# Fitting a helical minibinder to a copper(I)-binding protein

The site on this copper(I)-binding protein poses a problem of mixed chemistry. Its strands set histidines, which can hydrogen-bond, beside greasy methionines, while its loops mix leucines and prolines with charged groups. A 64-residue binder must cover the nonpolar patches without leaving polar groups buried and unpaired.

Target sequence: MSVSQRSIMKRRAMWGLFALMMSAGTAHAQDLEVTDAQLRLLPGDLPAAGYFTLHNAGSDAVTLSGAESAAFAMTHMHLSTEEDGMASMKSVDQLEVATDETLEFAPGGYHLMFMKRQQPLEVGDEVEVTLQFEDQPPLPVTFEVVSPASM

Starting binder: SDDDEELSEAEVASIVRQFEQVIEDLERQLRRASPAARRRIRRLLRELRQQMEEFLREVREQRQ

Modelled complex:
Amino acid sequence: MSVSQRSIMKRRAMWGLFALMMSAGTAHAQDLEVTDAQLRLLPGDLPAAGYFTLHNAGSDAVTLSGAESAAFAMTHMHLSTEEDGMASMKSVDQLEVATDETLEFAPGGYHLMFMKRQQPLEVGDEVEVTLQFEDQPPLPVTFEVVSPASM
Amino acid sequence: SDDDEELSEAEVASIVRQFEQVIEDLERQLRRASPAARRRIRRLLRELRQQMEEFLREVREQRQ
């Protein structure tokens, strides 16, 4: 039974049809489109939060399994479910993104948590975060470092 | 574990203390804020408290 999480992103019907693009390097993540990649930076050693939008324009589903950045020793995926003072947080090991599906990491939903900062960072910097997948090569993405107030 | 791949108890305490300091500073700002600024600060406080809880949960899950 494969129904439990296949249509997690039920609000994805708005994406238009992407023409299938066959490239010689389809093992690359070139059919994955990342937009609005931001790293929310807090003072000191506080964990940073990562947000982005990922659209799968490819012909096959992909499975997002994590992220890494040289700027932090540890990165985890989380789903926040707090909606009125009832906090519930889940670690997320994997997220399947179907063809033509858009996965959104946004406040109040999915996010990356970056821990144990390895280098100085300031608002306005750019940080490379590599998204990791089970079934294709990692995807490097540039995140813009932003203040908490801009989120 | 005392490996570098996990946070030590001292590191966890330092991070919790930093969360508390940021939260206290925002609470002070909240008392002087306009109505619009209050709404933004309350949202940020809620998110920071949630992040602290997530952090502590990750620490618990990483420990044996």

All structures and binding effects here come from computation, not from experiment. Each candidate is compared with the reference, the best design so far. Edited residues belong to the binder, and the partners they contact belong to the target.

## Glutamine 50 to methionine, glutamate 58 to serine

In the second helix, Gln50 hydrogen-bonds to target Ser80, while Glu58 bonds to His76 and His78 and rests against Met115. The candidate is predicted to destabilize the complex. No reliable pose emerges; serine may be too small to cover that surface, though either edit could be responsible.

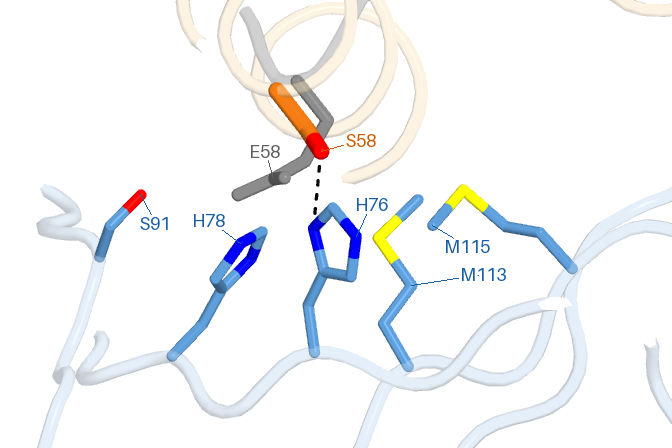
Glutamate 58 to serine near target His76, His78 and Met115, with the old side chain gray, the new one orange and target residues blue. The close-ups each come from a single predicted structure, whose polar contacts are dashed; the description keeps to bonds found in a majority of the models.

## Serine 14 to aspartate

Ser14, in the first helix, only grazes target Asp45. This edit is predicted to destabilize the complex, leaving its geometry uncertain. Repulsion between neighboring carboxylates is a plausible cause.

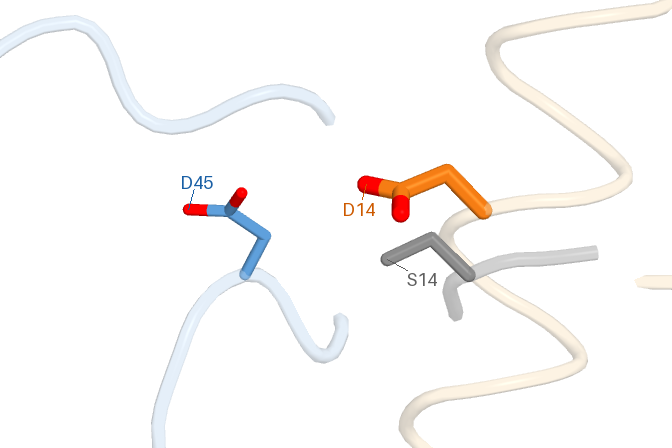
Serine 14 to aspartate beside target Asp45.

## Valine 22 to tyrosine

Val22, further along the first helix, sits against target Pro43. The prediction is strong stabilization, and the candidate becomes the reference. Tyr22 reaches Leu46 as well as Pro43, so its broad ring probably covers this nonpolar loop better. Elsewhere, binder Glu11 gains a salt bridge to target Lys116.

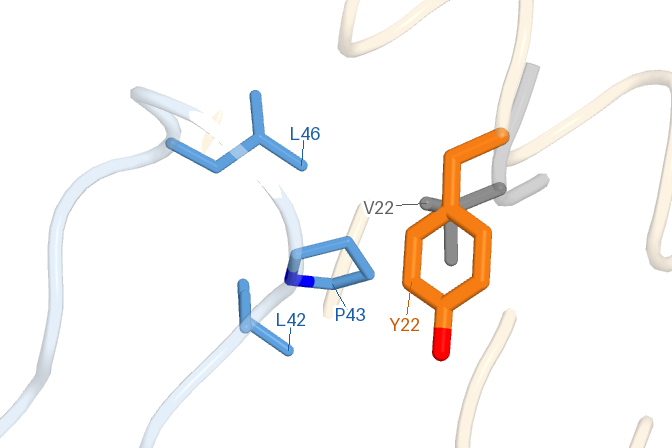
Valine 22 to tyrosine with target Leu42, Pro43 and Leu46.

## Tyrosine 22 to isoleucine, phenylalanine 55 to histidine

Tyr22 covers target Pro43 and Leu46, and Phe55, in the second helix, lies on Met113 and Met115. Together the edits are predicted to destabilize the complex severely. No dependable pose remains. Losing the tyrosine ring and offering the methionines a more polar partner could both contribute.

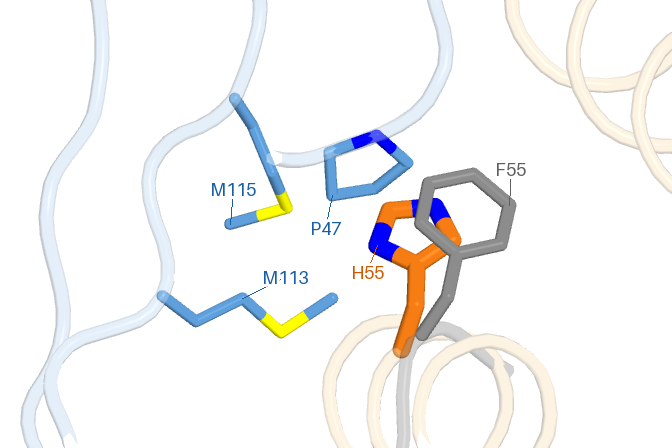
Phenylalanine 55 to histidine, overlaid on the reference pose, with target Pro47, Met113 and Met115.

## Glutamine 51 to aspartate, glutamate 58 to valine

Gln51 hydrogen-bonds to target Arg40 and the Pro47 backbone. Glu58 bonds to His76, His78 and Ser91 and touches Met115. This pair is predicted to stabilize the complex, and both edits enter the reference.

Asp51 forms a salt bridge with Arg40, while Val58 gives up the hydrogen bonds but still contacts His76 and Met115. The gain may come from charge pairing, from no longer burying a carboxylate beside methionine, or from both.

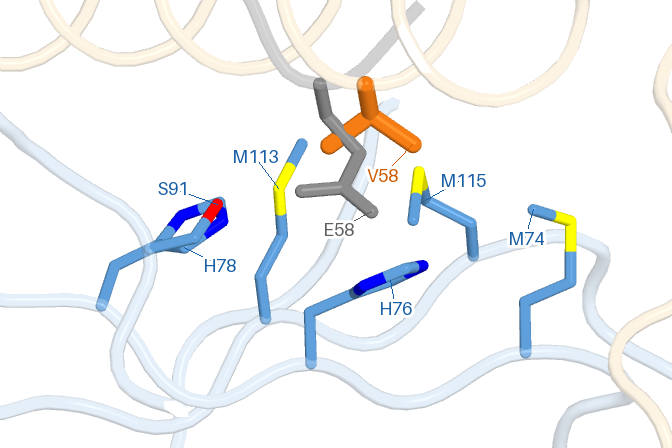
Glutamate 58 to valine among target His76, His78, Met113 and Met115.

## Aspartate 51 to glutamate, glutamate 54 to glutamine

Asp51 pairs with target Arg40. Glu54 hydrogen-bonds to His78 and His111 and lies against Met89 and Met113. Destabilization is the predicted result. Glu51 keeps the salt bridge, but Gln54 trades His111 for Ser91, and binder Phe55 leaves target Met113. The histidines may prefer a carboxylate, although the longer residue at 51 could also disturb the fit.

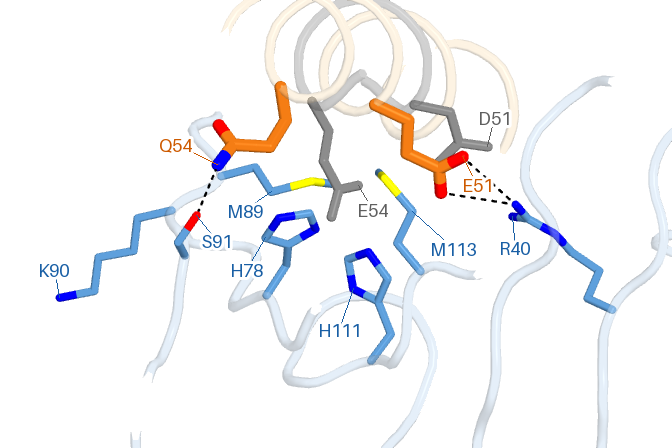
Aspartate 51 to glutamate and glutamate 54 to glutamine near target Arg40, His78 and His111.

## Glutamate 5 to asparagine, leucine 7 to phenylalanine

In the binder's N-terminal loop, Glu5 forms a salt bridge with target Lys116, and Leu7 nestles against Met74 and Lys116. Predicted stability is essentially unchanged, so the reference stays. Phe7 keeps leucine's partners, while Asn5 merely brushes Ala73 and Met74. The pose shifts, and new contacts elsewhere may offset those that binder Glu54 and Phe55 lose.

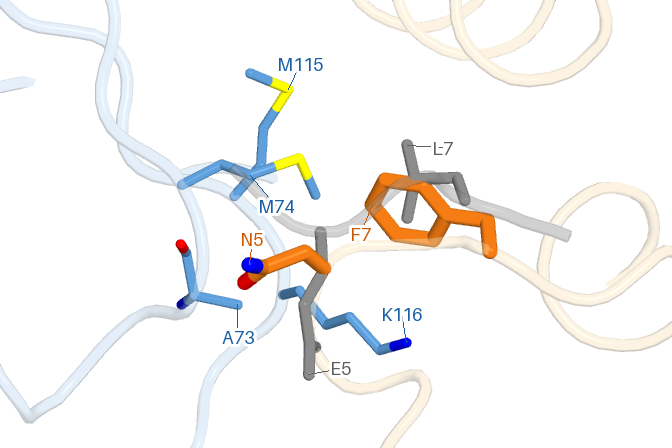
Glutamate 5 to asparagine and leucine 7 to phenylalanine near target Ala73, Met74 and Lys116.

## Phenylalanine 19 to methionine, glutamate 54 to tyrosine

Phe19, in the first helix, rests on target Leu46 and Pro47, while Glu54 bridges His78 and His111. The edits are predicted to destabilize the complex. Met19 loses Pro47. Tyr54 spreads over the strands and bonds to Ser91, but forfeits the histidine hydrogen bonds. Its bulk may also crowd binder Phe55 and Val58, which both lose methionine contact.

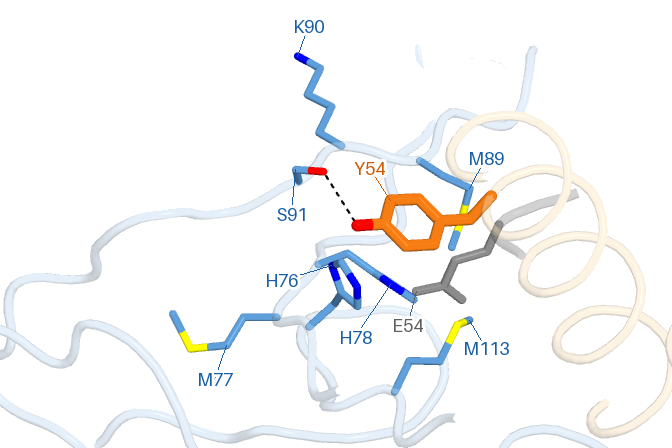
Glutamate 54 to tyrosine over target His76, His78, Met89 and Ser91.

## Tyrosine 22 to valine, glutamine 50 to arginine

Tyr22 lies on target Pro43 and Leu46, and Gln50 on Ala87 and Met89. A large destabilization is predicted. Val22 touches the same partners, presumably less fully, as the earlier gain from tyrosine suggests. Arg50 brings positive charge close to target Arg40, probably adding repulsion.

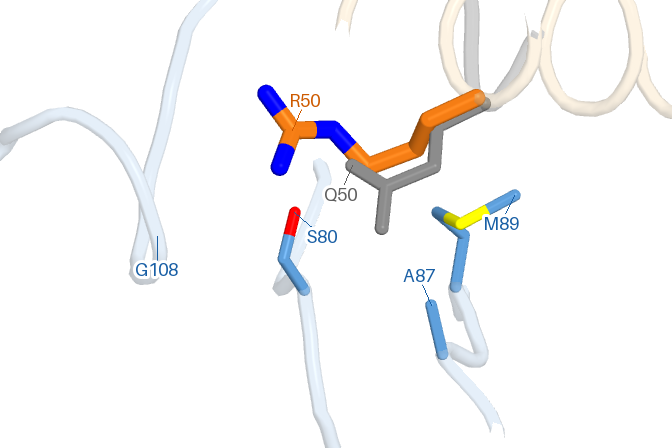
Glutamine 50 to arginine near target Ser80, Ala87 and Met89.

## Glutamine 18 to glutamate, glutamate 61 to aspartate

Gln18 hydrogen-bonds to both the backbone and side chain of target Asp45. Glu61, late in the second helix, bonds to Ser91. The complex is predicted to be sharply destabilized. Glu18 keeps the backbone bond but faces a like charge, while the shorter Asp61 finds no lasting partner. Both chemical changes could be costly.

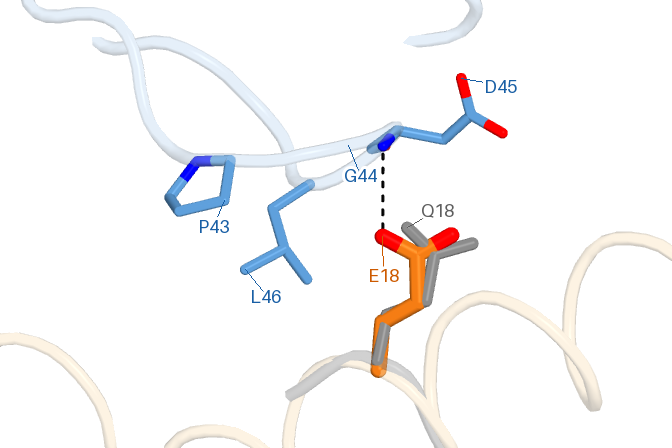
Glutamine 18 to glutamate beside target Asp45 and Leu46.

## Aspartate 4 to alanine, aspartate 51 to serine

Asp4 scarcely reaches target Ala73, whereas Asp51 pairs with Arg40. This candidate is predicted to destabilize the complex. Ala4 remains peripheral, and Ser51 only skims Leu42, Pro47 and Met113. The missing salt bridge is the likelier cause.

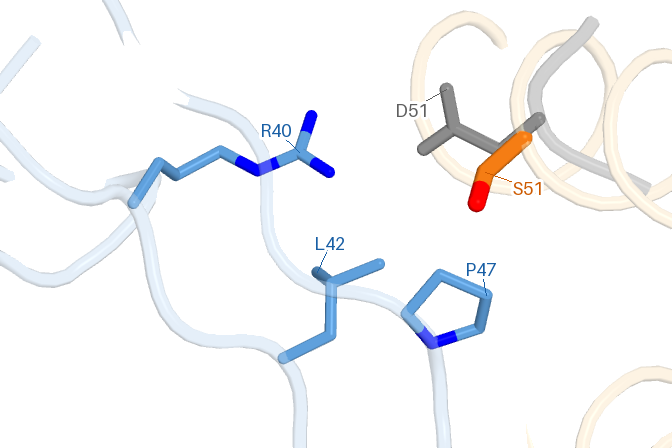
Aspartate 51 to serine near target Arg40, Leu42 and Pro47.

## Glutamate 54 to arginine, valine 58 to alanine

Glu54 bonds to target His78 and His111, and Val58 contacts His76 and Met115. The predicted destabilization is severe, and no trustworthy pose is found. Arginine cannot accept hydrogen bonds as a carboxylate does, and alanine may leave a gap, but their effects cannot be separated.

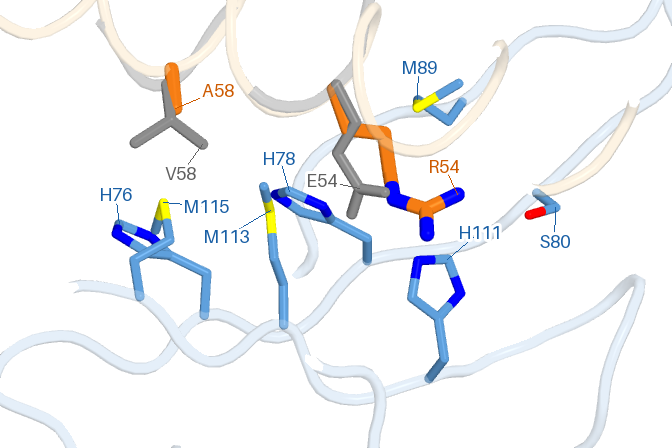
Glutamate 54 to arginine and valine 58 to alanine, overlaid on the reference pose, near target His76, His78, His111 and Met115.

## Glutamate 5 to asparagine, leucine 48 to alanine

Glu5 pairs with target Lys116, and Leu48, in the second helix, touches Leu42. The candidate is predicted to stabilize the complex and becomes the reference. Neither Asn5 nor Ala48 makes a firm target contact, but binder Tyr22 now reaches target Leu42. Trimming residue 48 may let the ring settle closer, though neither edit is tested alone.

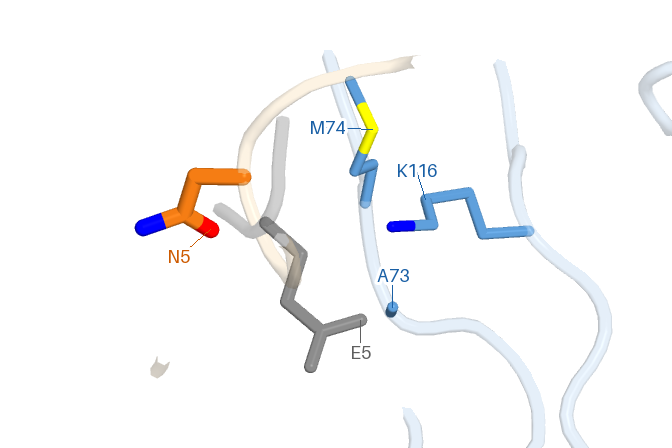
Glutamate 5 to asparagine near target Ala73, Met74 and Lys116.

## Glutamate 6 to arginine, leucine 7 to phenylalanine

Glu6 makes a backbone hydrogen bond to target Lys116, and Leu7 contacts Met74 and Lys116. The edits are predicted to leave stability about level and are not kept. Arg6 preserves the bond, which needs no particular side chain. Phe7 adds Met115, perhaps offsetting binder Phe55's departure from the methionines.

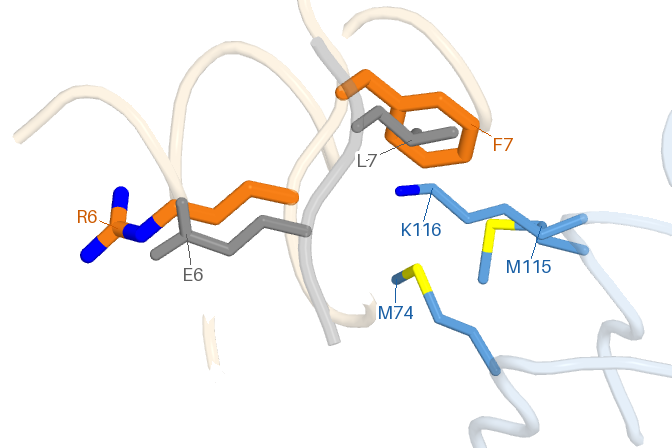
Glutamate 6 to arginine and leucine 7 to phenylalanine near target Met74, Met115 and Lys116.

## Phenylalanine 19 to leucine, arginine 57 to methionine

Phe19 touches target Leu46 and Pro47, while Arg57 lies along Met89. No clear change in stability is predicted, and the reference stands. Leu19 loses Pro47, which binder Ile15 picks up, and Met57 adds target His78 and Lys90. These exchanges may roughly cancel.

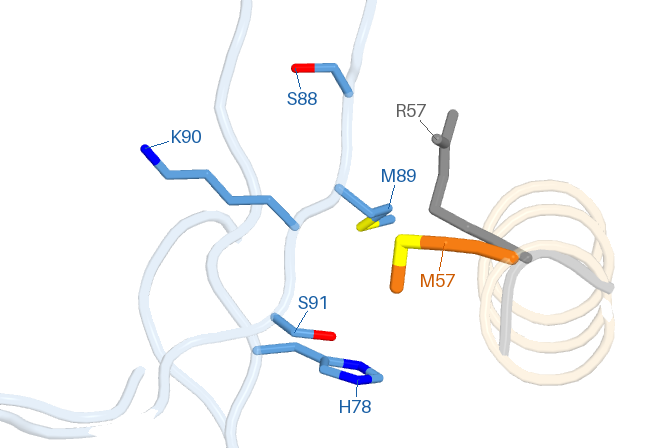
Arginine 57 to methionine near target His78, Met89 and Lys90.

## Leucine 44 to alanine, glutamine 62 to asparagine

Leu44, in the second helix, leans on target Pro148, and Gln62 hardly meets Met74. The pair is predicted to destabilize the complex. Asn62 stays marginal, but Ala44 loses its contact, and binder Arg43 no longer bonds to the Pro148 backbone. Leucine probably helps secure this edge.

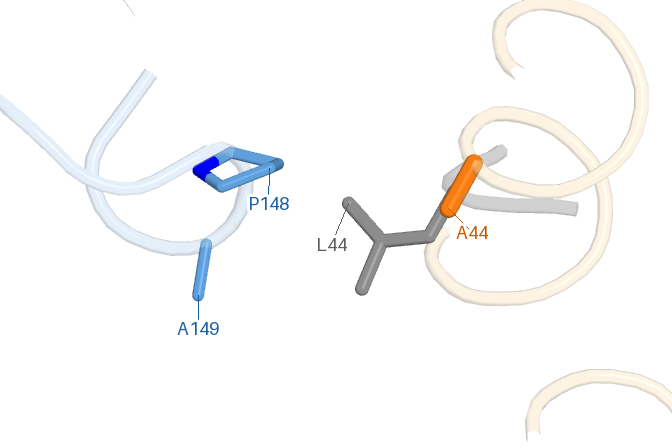
Leucine 44 to alanine beside target Pro148 and Ala149.

## Arginine 57 to glutamine

Arg57 rests against target Met89. The predicted effect is neutral, so the edit is not adopted. Gln57 keeps that contact and adds a hydrogen bond to the Met89 backbone. Positive charge seems unnecessary here, and the new bond may simply replace one with water.

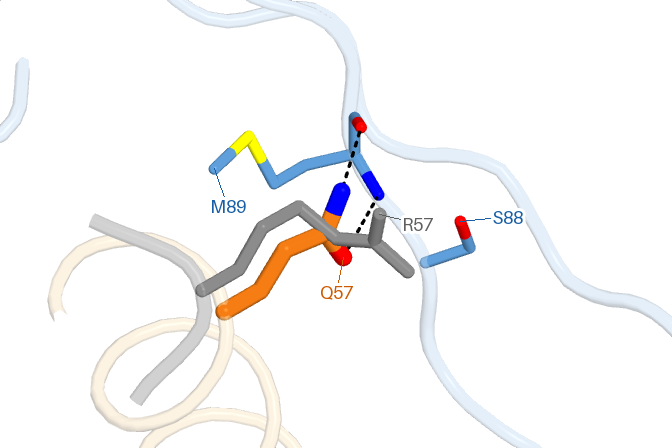
Arginine 57 to glutamine beside target Ser88 and Met89.

## Tyrosine 22 to lysine, glutamate 47 to glutamine

Tyr22 spans target Leu42, Pro43 and Leu46, and Glu47 forms a salt bridge with Arg40. These edits are predicted to destabilize the complex greatly. Lys22 makes no sustained contact, and Gln47 hydrogen-bonds to Arg40 without the charge pairing. Uncovering the nonpolar loop and weakening that link probably both matter.

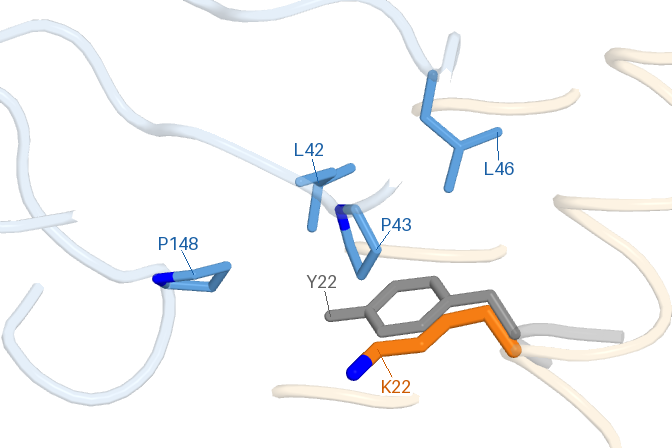
Tyrosine 22 to lysine near target Leu42, Pro43 and Leu46.

## What this target wants from a binder

The best design carries Asn5, Tyr22, Ala48, Asp51 and Val58. It is predicted to form a far more stable complex than the starting binder, with a confidently modelled interface.

Final binder: SDDDNELSEAEVASIVRQFEQYIEDLERQLRRASPAARRRIRRLLREARQDMEEFLRVVREQRQ

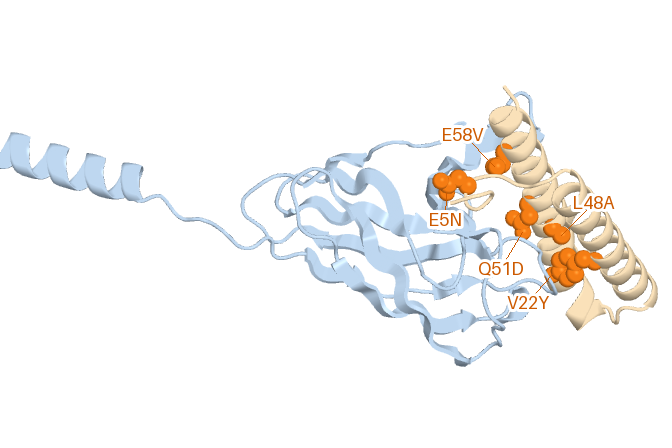
The final complex, with the target pale blue, the binder pale orange and side chains that differ from the start as orange spheres.

The predictions favor a large aromatic side chain at binder position 22, over target Leu42, Pro43 and Leu46. Tyrosine there is the only gain traced to a single edit. They also favor nonpolar cover from binder Phe55 and Val58 on target Met113 and Met115, and from binder Leu44 on target Pro148.

Among polar groups, they favor carboxylates at binder positions 47 and 51 for target Arg40, and glutamate at 54 for target His78 and His111. Binder Gln18 offers a neutral partner to target Asp45, and binder Glu61 reaches target Ser91. These preferences rest on paired edits and are less certain.

Binder positions 6, 7, 19 and 57 appear tolerant, and 48 can be small. The predictions argue against acids at 14 or 18 near target Asp45, positive charge at 50 or 54, and shrinking the side chains at 22, 44 or 58.